# Fitting a minibinder to a TerB family protein

The surface this binder covers is mostly one helix of a TerB family tellurite resistance protein from Myxococcota. A proline and a tryptophan lie at one end, threonine and aliphatic side chains follow, and charged residues sit at the other end. All structures and binding outcomes described here come from a model, and none has been measured.

Target sequence: MQVRAVSSSDIELDAREWLVLAGLVRVMMHADGKVSVREHGLVGRLATRLGPALWTNLALAEIRLPDEAAVRSAAARVERPEARGLIRAVAEEVASADGIDDSERALLDWLDALWRE

Starting binder, 74 residues: SSEEAKKLLKILDIFEEIGEEIKKYGSGFSKKEKEQIKSNLKEIKEIAEEFGEDNPELAKEAKRLYQEVLDLLQ

Backbone model:
């Protein structure tokens, strides 16, 4: 059964799960180096749905998960299926906002492989 | 070190950005939302303290900005 959309009000993420979600959002927005979280519309819509803690978790991810390798390592430690589902859905939503490019597709495929085990 | 100073400068910018976002939300935060935000701010401040051993003026500024953001959350 494919997780179509999971309401954030039904799933409470812990600190590690939040950090992974935020790190993936940053990678999918290509918020590397000089590109800060500047896609205000997308992040604002996510924050309305997920809560304002998204903003502070994005900031924390910028510090703690500064590159894709760090994000991938952190994702490997997310075990809860509900958290995995929400994080995967949000990552795809962000990647799809301007059309999924090859790097975003590869990361989503990698997440799918990672979390099937 | 120069690496730690760069990280502290980034943290200063982060606190300013968070402050601006909090101002946009006004006083509409739930108790749970405030607690989540405070917990994350504390972690960022603690990271700033770690980087601040050799950069006391930047660490002092990070602490000042942290407190300003907490005050906005009230």
């Amino acid at each position: 059964m494919q997780v179509r959309a999971v309401s954030s009000s039904d799933i409470e993420l812990d600190a590690r799960e939040w950090l992974v979600l935020a790190g993936l959002v940053r990678v999918m927005m290509h918020a590397d180096g000089k590109v800060s979280v500047r896609e205000h519309g997308l992040v604002g819509r996510l924050a309305t749905r997920l809560g304002p803690a998204l903003w502070t978790n994005l900031a924390l991810a910028e510090i703690r998960l500064p590159d894709e390798a760090a994000v991938r390592s952190a994702a490997a430690r997310v075990e809860r299926p509900e958290a995995r589902g929400l994080i995967r859905a949000v990552a795809e939503e962000v990647a799809s906002a301007d059309g999924i490019d090859d790097s975003e597709r590869a990361l989503l495929d990698w997440l799918d492989a990672l979390w099937r085990e | 070190s120069s690496e730690e100073a760069k990280k502290l400068l980034k943290i200063l910018d982060i606190f300013e950005e968070i402050g601006e976002e909090i101002k946009k939300y006004g006083s509409g935060f739930s108790k749970k939302e405030k607690e989540q935000i405070k917990s994350n701010l504390k972690e960022i401040k603690e990271i700033a303290e770690e980087f601040g051993e050799d950069n006391p003026e930047l660490a002092k500024e990070a602490k000042r900005l942290y407190q300003e953001v907490l005050d906005l959350l009230q």

The binder's first helix lies against target Trp55, Ala59, Glu62 and Ile63, while its second follows target Pro52, Thr56, Leu60 and Arg64. The connecting loop also meets target Pro52.

Each mutant is compared with the baseline, the best design so far. Residues belong to the binder unless marked as the target's.

## The two helices and their connecting loop

Q: What does swapping Glu43 to Tyr in the second helix do?

A: It is computed to be unfavorable. Tyrosine still rests against target Leu60 and Arg64, but a hydrogen bond replaces the salt bridge to that arginine. Farther away, Tyr25 loses its hydrogen bond to target Trp55.

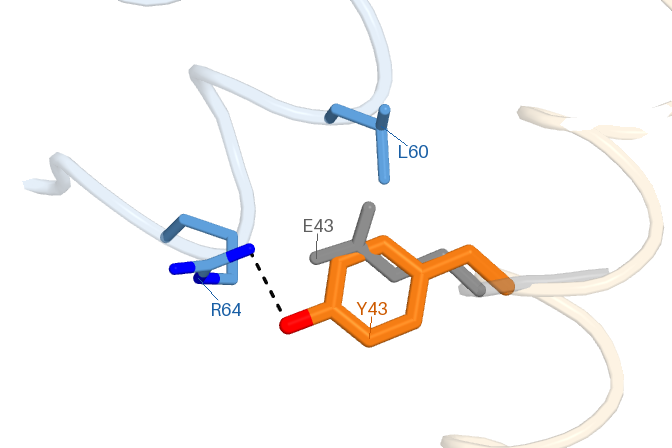
Glu43 to Tyr beside target Leu60 and Arg64, with the old side chain gray, the new one orange and target residues blue. The close-ups each come from a single predicted structure, whose polar contacts are dashed; the discussion ignores those that don't recur across predictions.

Q: How does Glu21 to Ala, in the first helix, fare?

A: The modelled interaction gets weaker. Alanine still touches target Trp55, though it probably covers less of the ring. The Tyr25 hydrogen bond disappears, as do the contacts of Ile44 with target Ile63 and Ile47 with target Arg64.

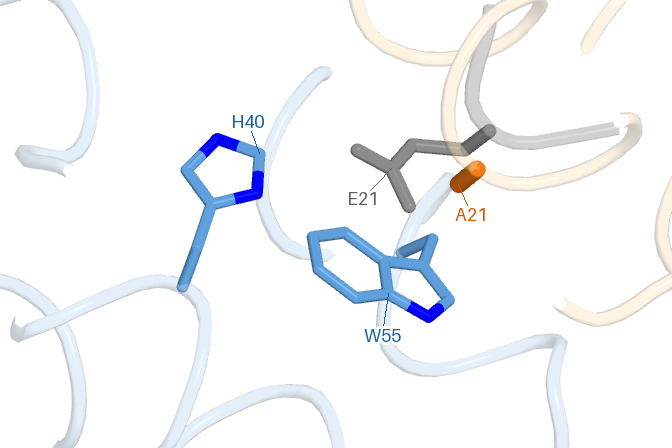
Glu21 to Ala near target His40 and Trp55.

Q: What about Glu21 to Lys together with Asn40 to Pro?

A: The predicted loss is large, and the mutant cannot be placed reliably. In the baseline, Asn40 hydrogen-bonds to target Thr56 and touches target Leu60. Proline lacks that amide side chain and may distort the second helix, although the lysine could also contribute.

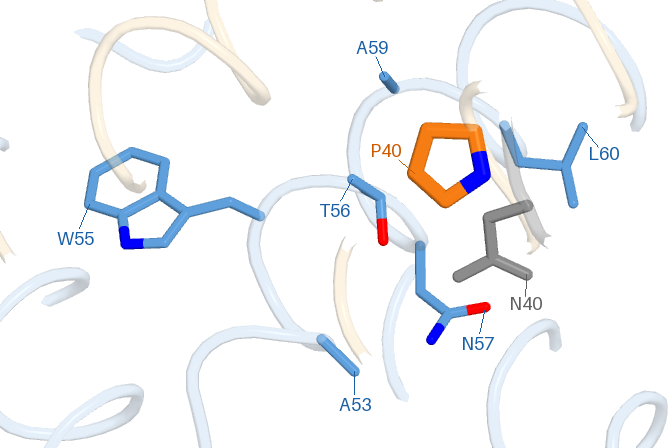
Asn40 to Pro, laid onto the baseline's pose, near target Thr56 and Leu60.

Q: What follows from Phe29 to Tyr in the loop, with Ile44 to Met in the second helix?

A: The prediction is about the same, so the baseline stays. Tyr29 keeps the contact with target Pro52, while Met44 retains target Leu60 and trades target Ile63 for target Ala59. Asp13 and Glu17 gain salt bridges to target Lys34, but Tyr25 leaves target Trp55.

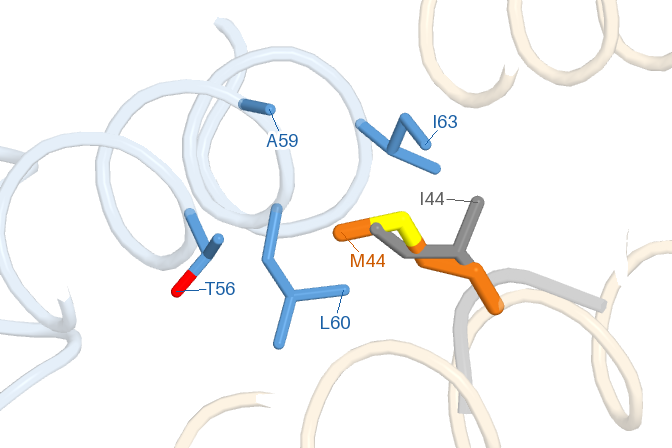
Ile44 to Met among target Ala59, Leu60 and Ile63.

Q: And Phe29 to Trp on its own?

A: This is a predicted gain, and it becomes the baseline. Both rings lie against target Pro52, and the larger indole plausibly covers the proline better. Tyr25 again leaves target Trp55, so losing that hydrogen bond need not be costly.

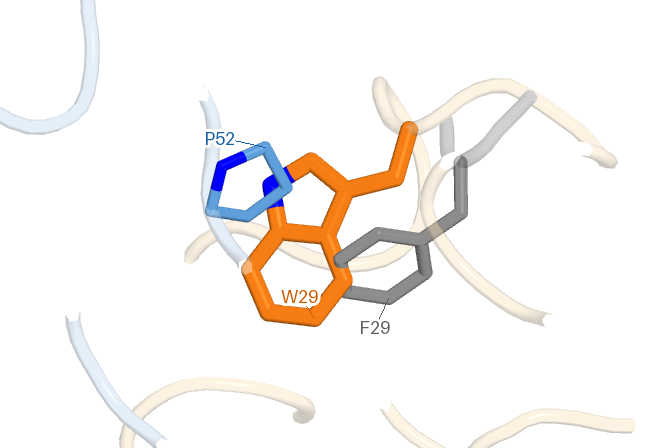
Phe29 to Trp beside target Pro52.

## The nonpolar middle and its charged borders

Q: What happens with Lys32 to Gly and Glu43 to Tyr, both in the second helix?

A: The modelled interaction gets much weaker. The salt bridges from Lys32 to target Glu12 and from Glu43 to target Arg64 both vanish, and glycine may also loosen the helix. Tyr43 is already unfavorable alone, so glycine cannot be assigned the whole loss.

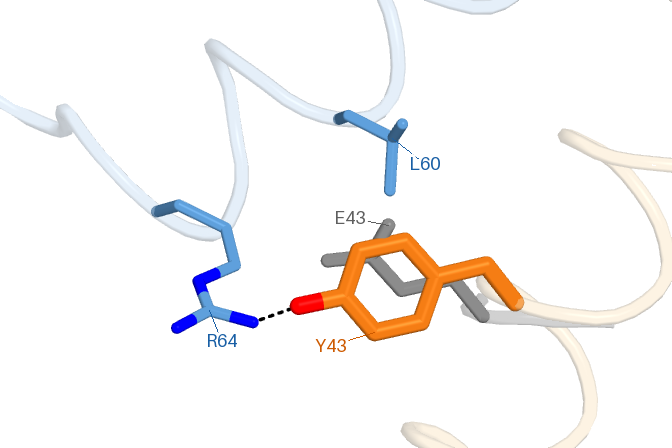
Glu43 to Tyr near target Leu60 and Arg64.

Q: How do Ile14 to Ala, Glu17 to Tyr and Ile44 to Ser fare together?

A: They are computed to be strongly unfavorable, with no dependable bound arrangement. In the baseline, Ile14 meets target Ala59 and Ile63, Ile44 meets target Leu60 and Ile63, and Glu17 only grazes target Lys34. Shrinking both isoleucines may strip too much nonpolar surface from the two helices.

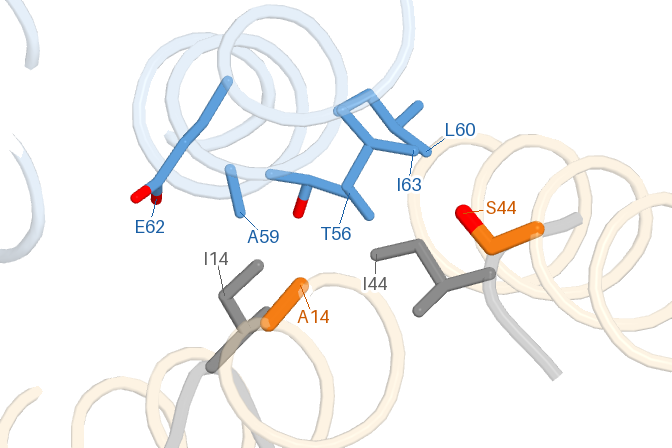
Ile44 to Ser and Ile14 to Ala around target Ala59, Leu60 and Ile63.

Q: What comes of Glu17 to Leu, Glu21 to Arg and Glu33 to Leu?

A: A large predicted loss follows. Leu17 reaches target Arg38, and Leu33 touches target Ala53 as well as target Pro52. Arg21 stays on target Trp55 but lacks glutamate's hydrogen bond to target His40. Removing three negative charges and adding a positive one may suit the nearby target Lys34 and Arg38 poorly.

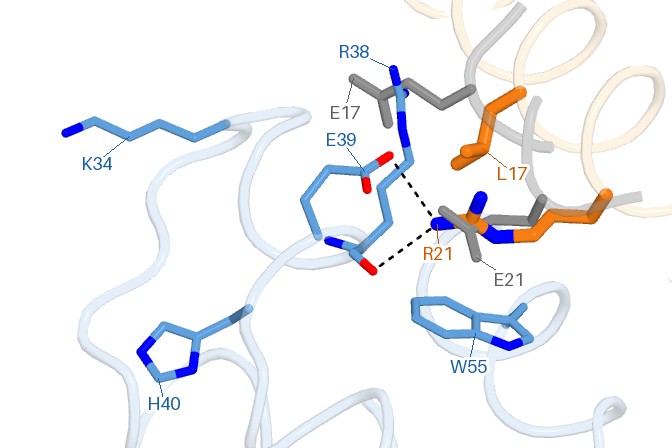
Glu21 to Arg and Glu17 to Leu near target Lys34, Arg38, His40 and Trp55.

Q: What about Asp13 to Trp, Gln36 to Phe and Glu43 to Leu?

A: This mutant is computed to be highly unfavorable, and its position on the target is uncertain. In the baseline, Asp13 has no consistent partner, Gln36 touches target Ala53 and Glu43 pairs with target Arg64. Large nonpolar groups may fit these borders badly, but their effects cannot be separated.

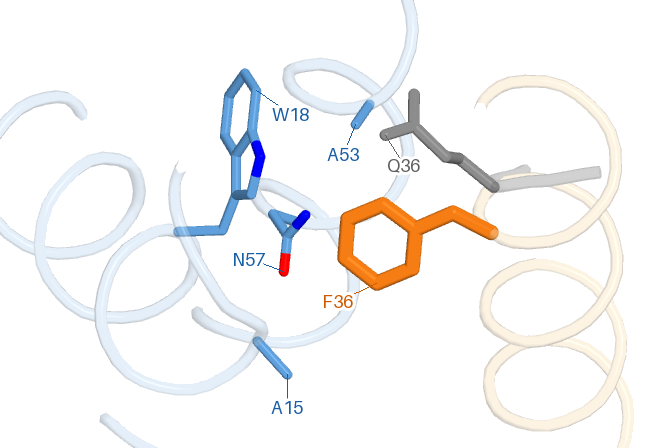
Gln36 to Phe near target Trp18, Ala53 and Asn57.

Q: What do Lys32 to Ala and Leu41 to Tyr do in the second helix?

A: The modelled interaction weakens. Ala32 touches target Glu12 without a salt bridge, and Tyr41, like the leucine, only brushes target Thr56. The binder shifts, gaining contacts through Ile11 and Phe15 while losing others through Lys10, Ile14 and Glu21. Either swap could be responsible.

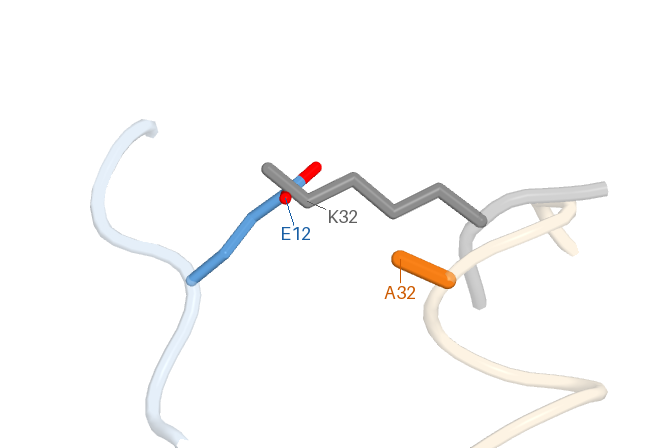
Lys32 to Ala beside target Glu12, with the old binder laid onto the new pose.

Q: Does Ile37 to Val, in the same helix, make a difference?

A: The prediction hardly moves, and the swap is not kept. The shorter valine holds on to target Pro52 but no longer reaches target Thr56, which suggests that this contact is dispensable.

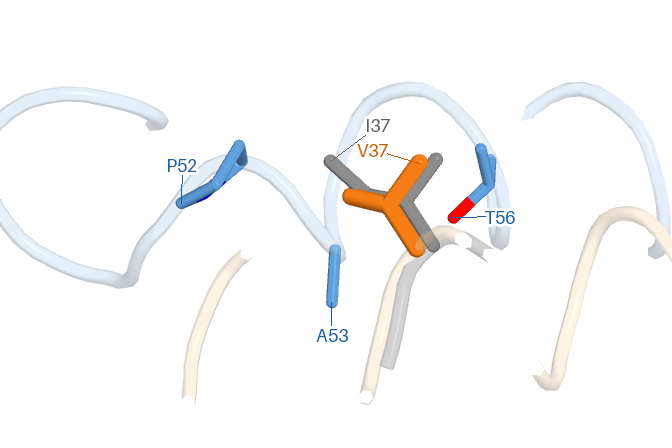
Ile37 to Val near target Pro52, Ala53 and Thr56.

Q: How does Glu43 to Gln fare?

A: It is a predicted loss. Glutamine has a similar size and still touches target Leu60, but forms no salt bridge with target Arg64. In this baseline, the charge appears to help.

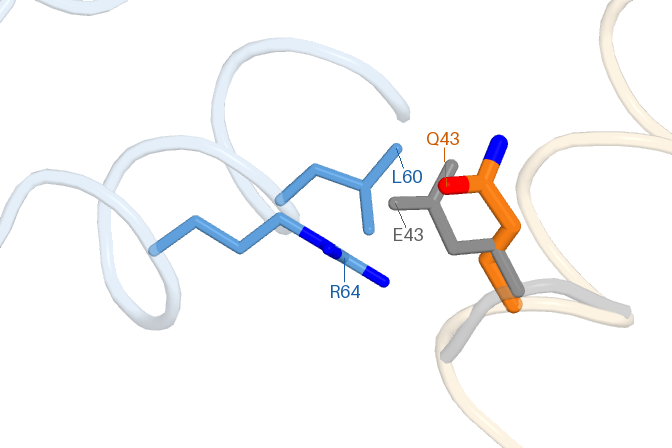
Glu43 to Gln beside target Leu60 and Arg64.

Q: What results from Ile18 to Leu, Glu21 to Leu and Ile44 to Leu?

A: The set is computed to be favorable, and all three swaps enter the baseline. Leu18 keeps target Thr56 and adds target Trp55. Leu21 gives up the hydrogen bond to target His40 and lies against target Val37, Arg38 and Trp55. Leu44 keeps target Leu60 but loses target Ile63. Better nonpolar cover for the tryptophan is a plausible reason, though no swap is tested alone.

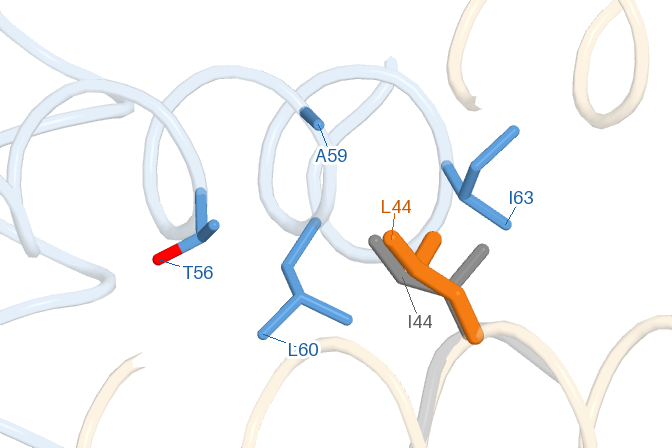
Ile44 to Leu among target Thr56, Ala59, Leu60 and Ile63.

## Toward the ends of the target helix

Q: What does Ile14 to Ala do by itself?

A: The modelled interaction is essentially unchanged, and the baseline stays. Alanine loses target Ile63 and only skims target Ala59. Perhaps in compensation, Leu44 picks up target Ala59 and Glu43 settles against target Arg64.

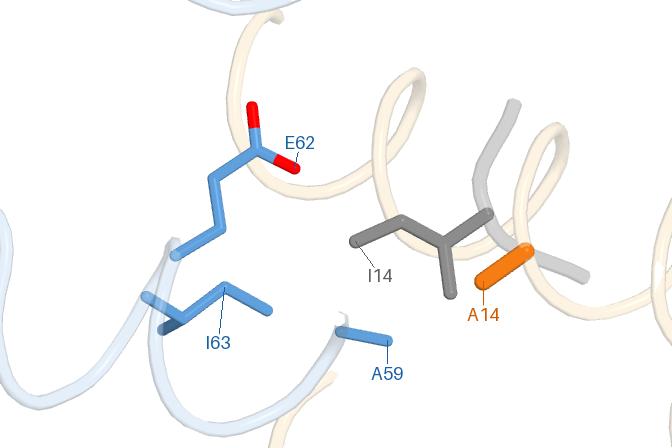
Ile14 to Ala near target Ala59, Glu62 and Ile63.

Q: And Ile14 to His together with Ile37 to Val?

A: The modelled interaction gets stronger, and both swaps are carried forward. His14 keeps target Ala59 and exchanges target Ile63 for contact and a hydrogen bond with target Glu62. Val37 again loses target Thr56, and Gln36 leaves target Ala53. Since Val37 alone is neutral in an earlier baseline, histidine is the likelier source of the gain.

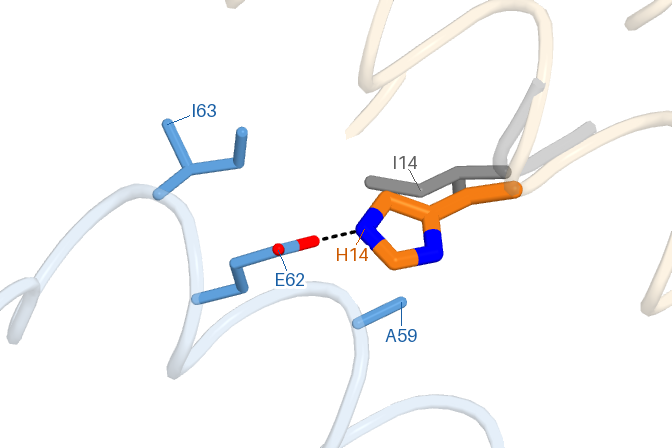
Ile14 to His near target Ala59, Glu62 and Ile63.

Q: What happens with Glu43 to Arg?

A: The prediction stays about level, and glutamate is retained. Arginine keeps target Leu60 but loses target Arg64, salt bridge included. The contacts do not explain why this is tolerated when glutamine, in an earlier baseline, is not.

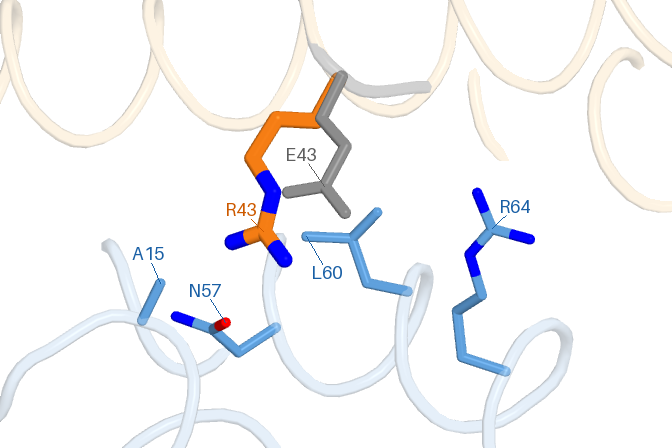
Glu43 to Arg near target Asn57, Leu60 and Arg64.

Q: How does Tyr25 to Phe, in the first helix, fare?

A: It is computed to be neutral and is not kept. Neither ring has a lasting contact with the target here, so the hydroxyl probably contributes little.

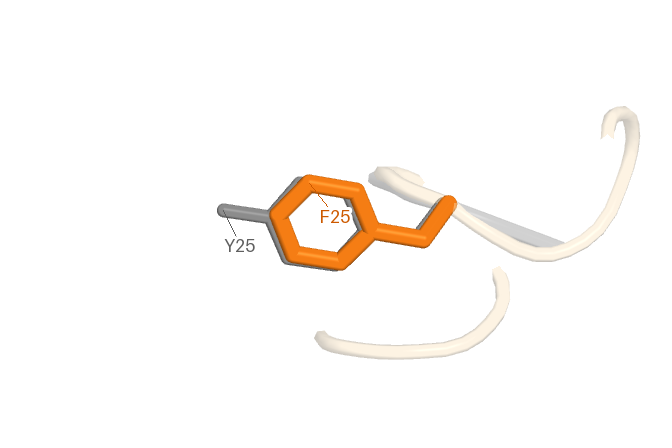
Tyr25 to Phe, with no target residue close enough to be drawn.

## What this surface wants from a binder

The best design carries His14, Leu18, Leu21, Trp29, Val37 and Leu44. It shows a large predicted gain over the start, and its interface is modelled with confidence.

Final sequence: SSEEAKKLLKILDHFEELGELIKKYGSGWSKKEKEQVKSNLKELKEIAEEFGEDNPELAKEAKRLYQEVLDLLQ

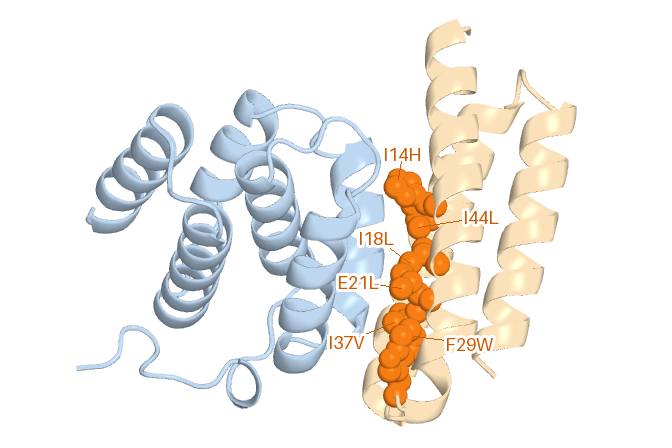
The final complex, with the target pale blue, the binder pale orange and side chains that differ from the start as orange spheres.

The predictions favor nonpolar cover along the target helix, beginning with a large aromatic ring at binder position 29 against target Pro52. Leucines at 18, 21 and 44 are favored as a set, the first two on target Trp55 and the third on target Ala59 and Leu60. Ile11 and Ile47 cover target Ile63, though neither is varied.

Around this strip, the favored design places polar groups beside partners: His14 with target Glu62, Lys32 with target Glu12, Asn40 with target Thr56 and Glu43 with target Arg64. Support for Lys32 and Asn40 comes only from combined swaps, and the salt bridge at 43 appears dispensable in the final design.

The predictions argue against alanine at 21 and against tyrosine or glutamine at 43. More tentatively, they discourage proline or glycine in the second helix, shrinking positions 14 and 44 together, and replacing several polar border residues with bulky nonpolar ones at once.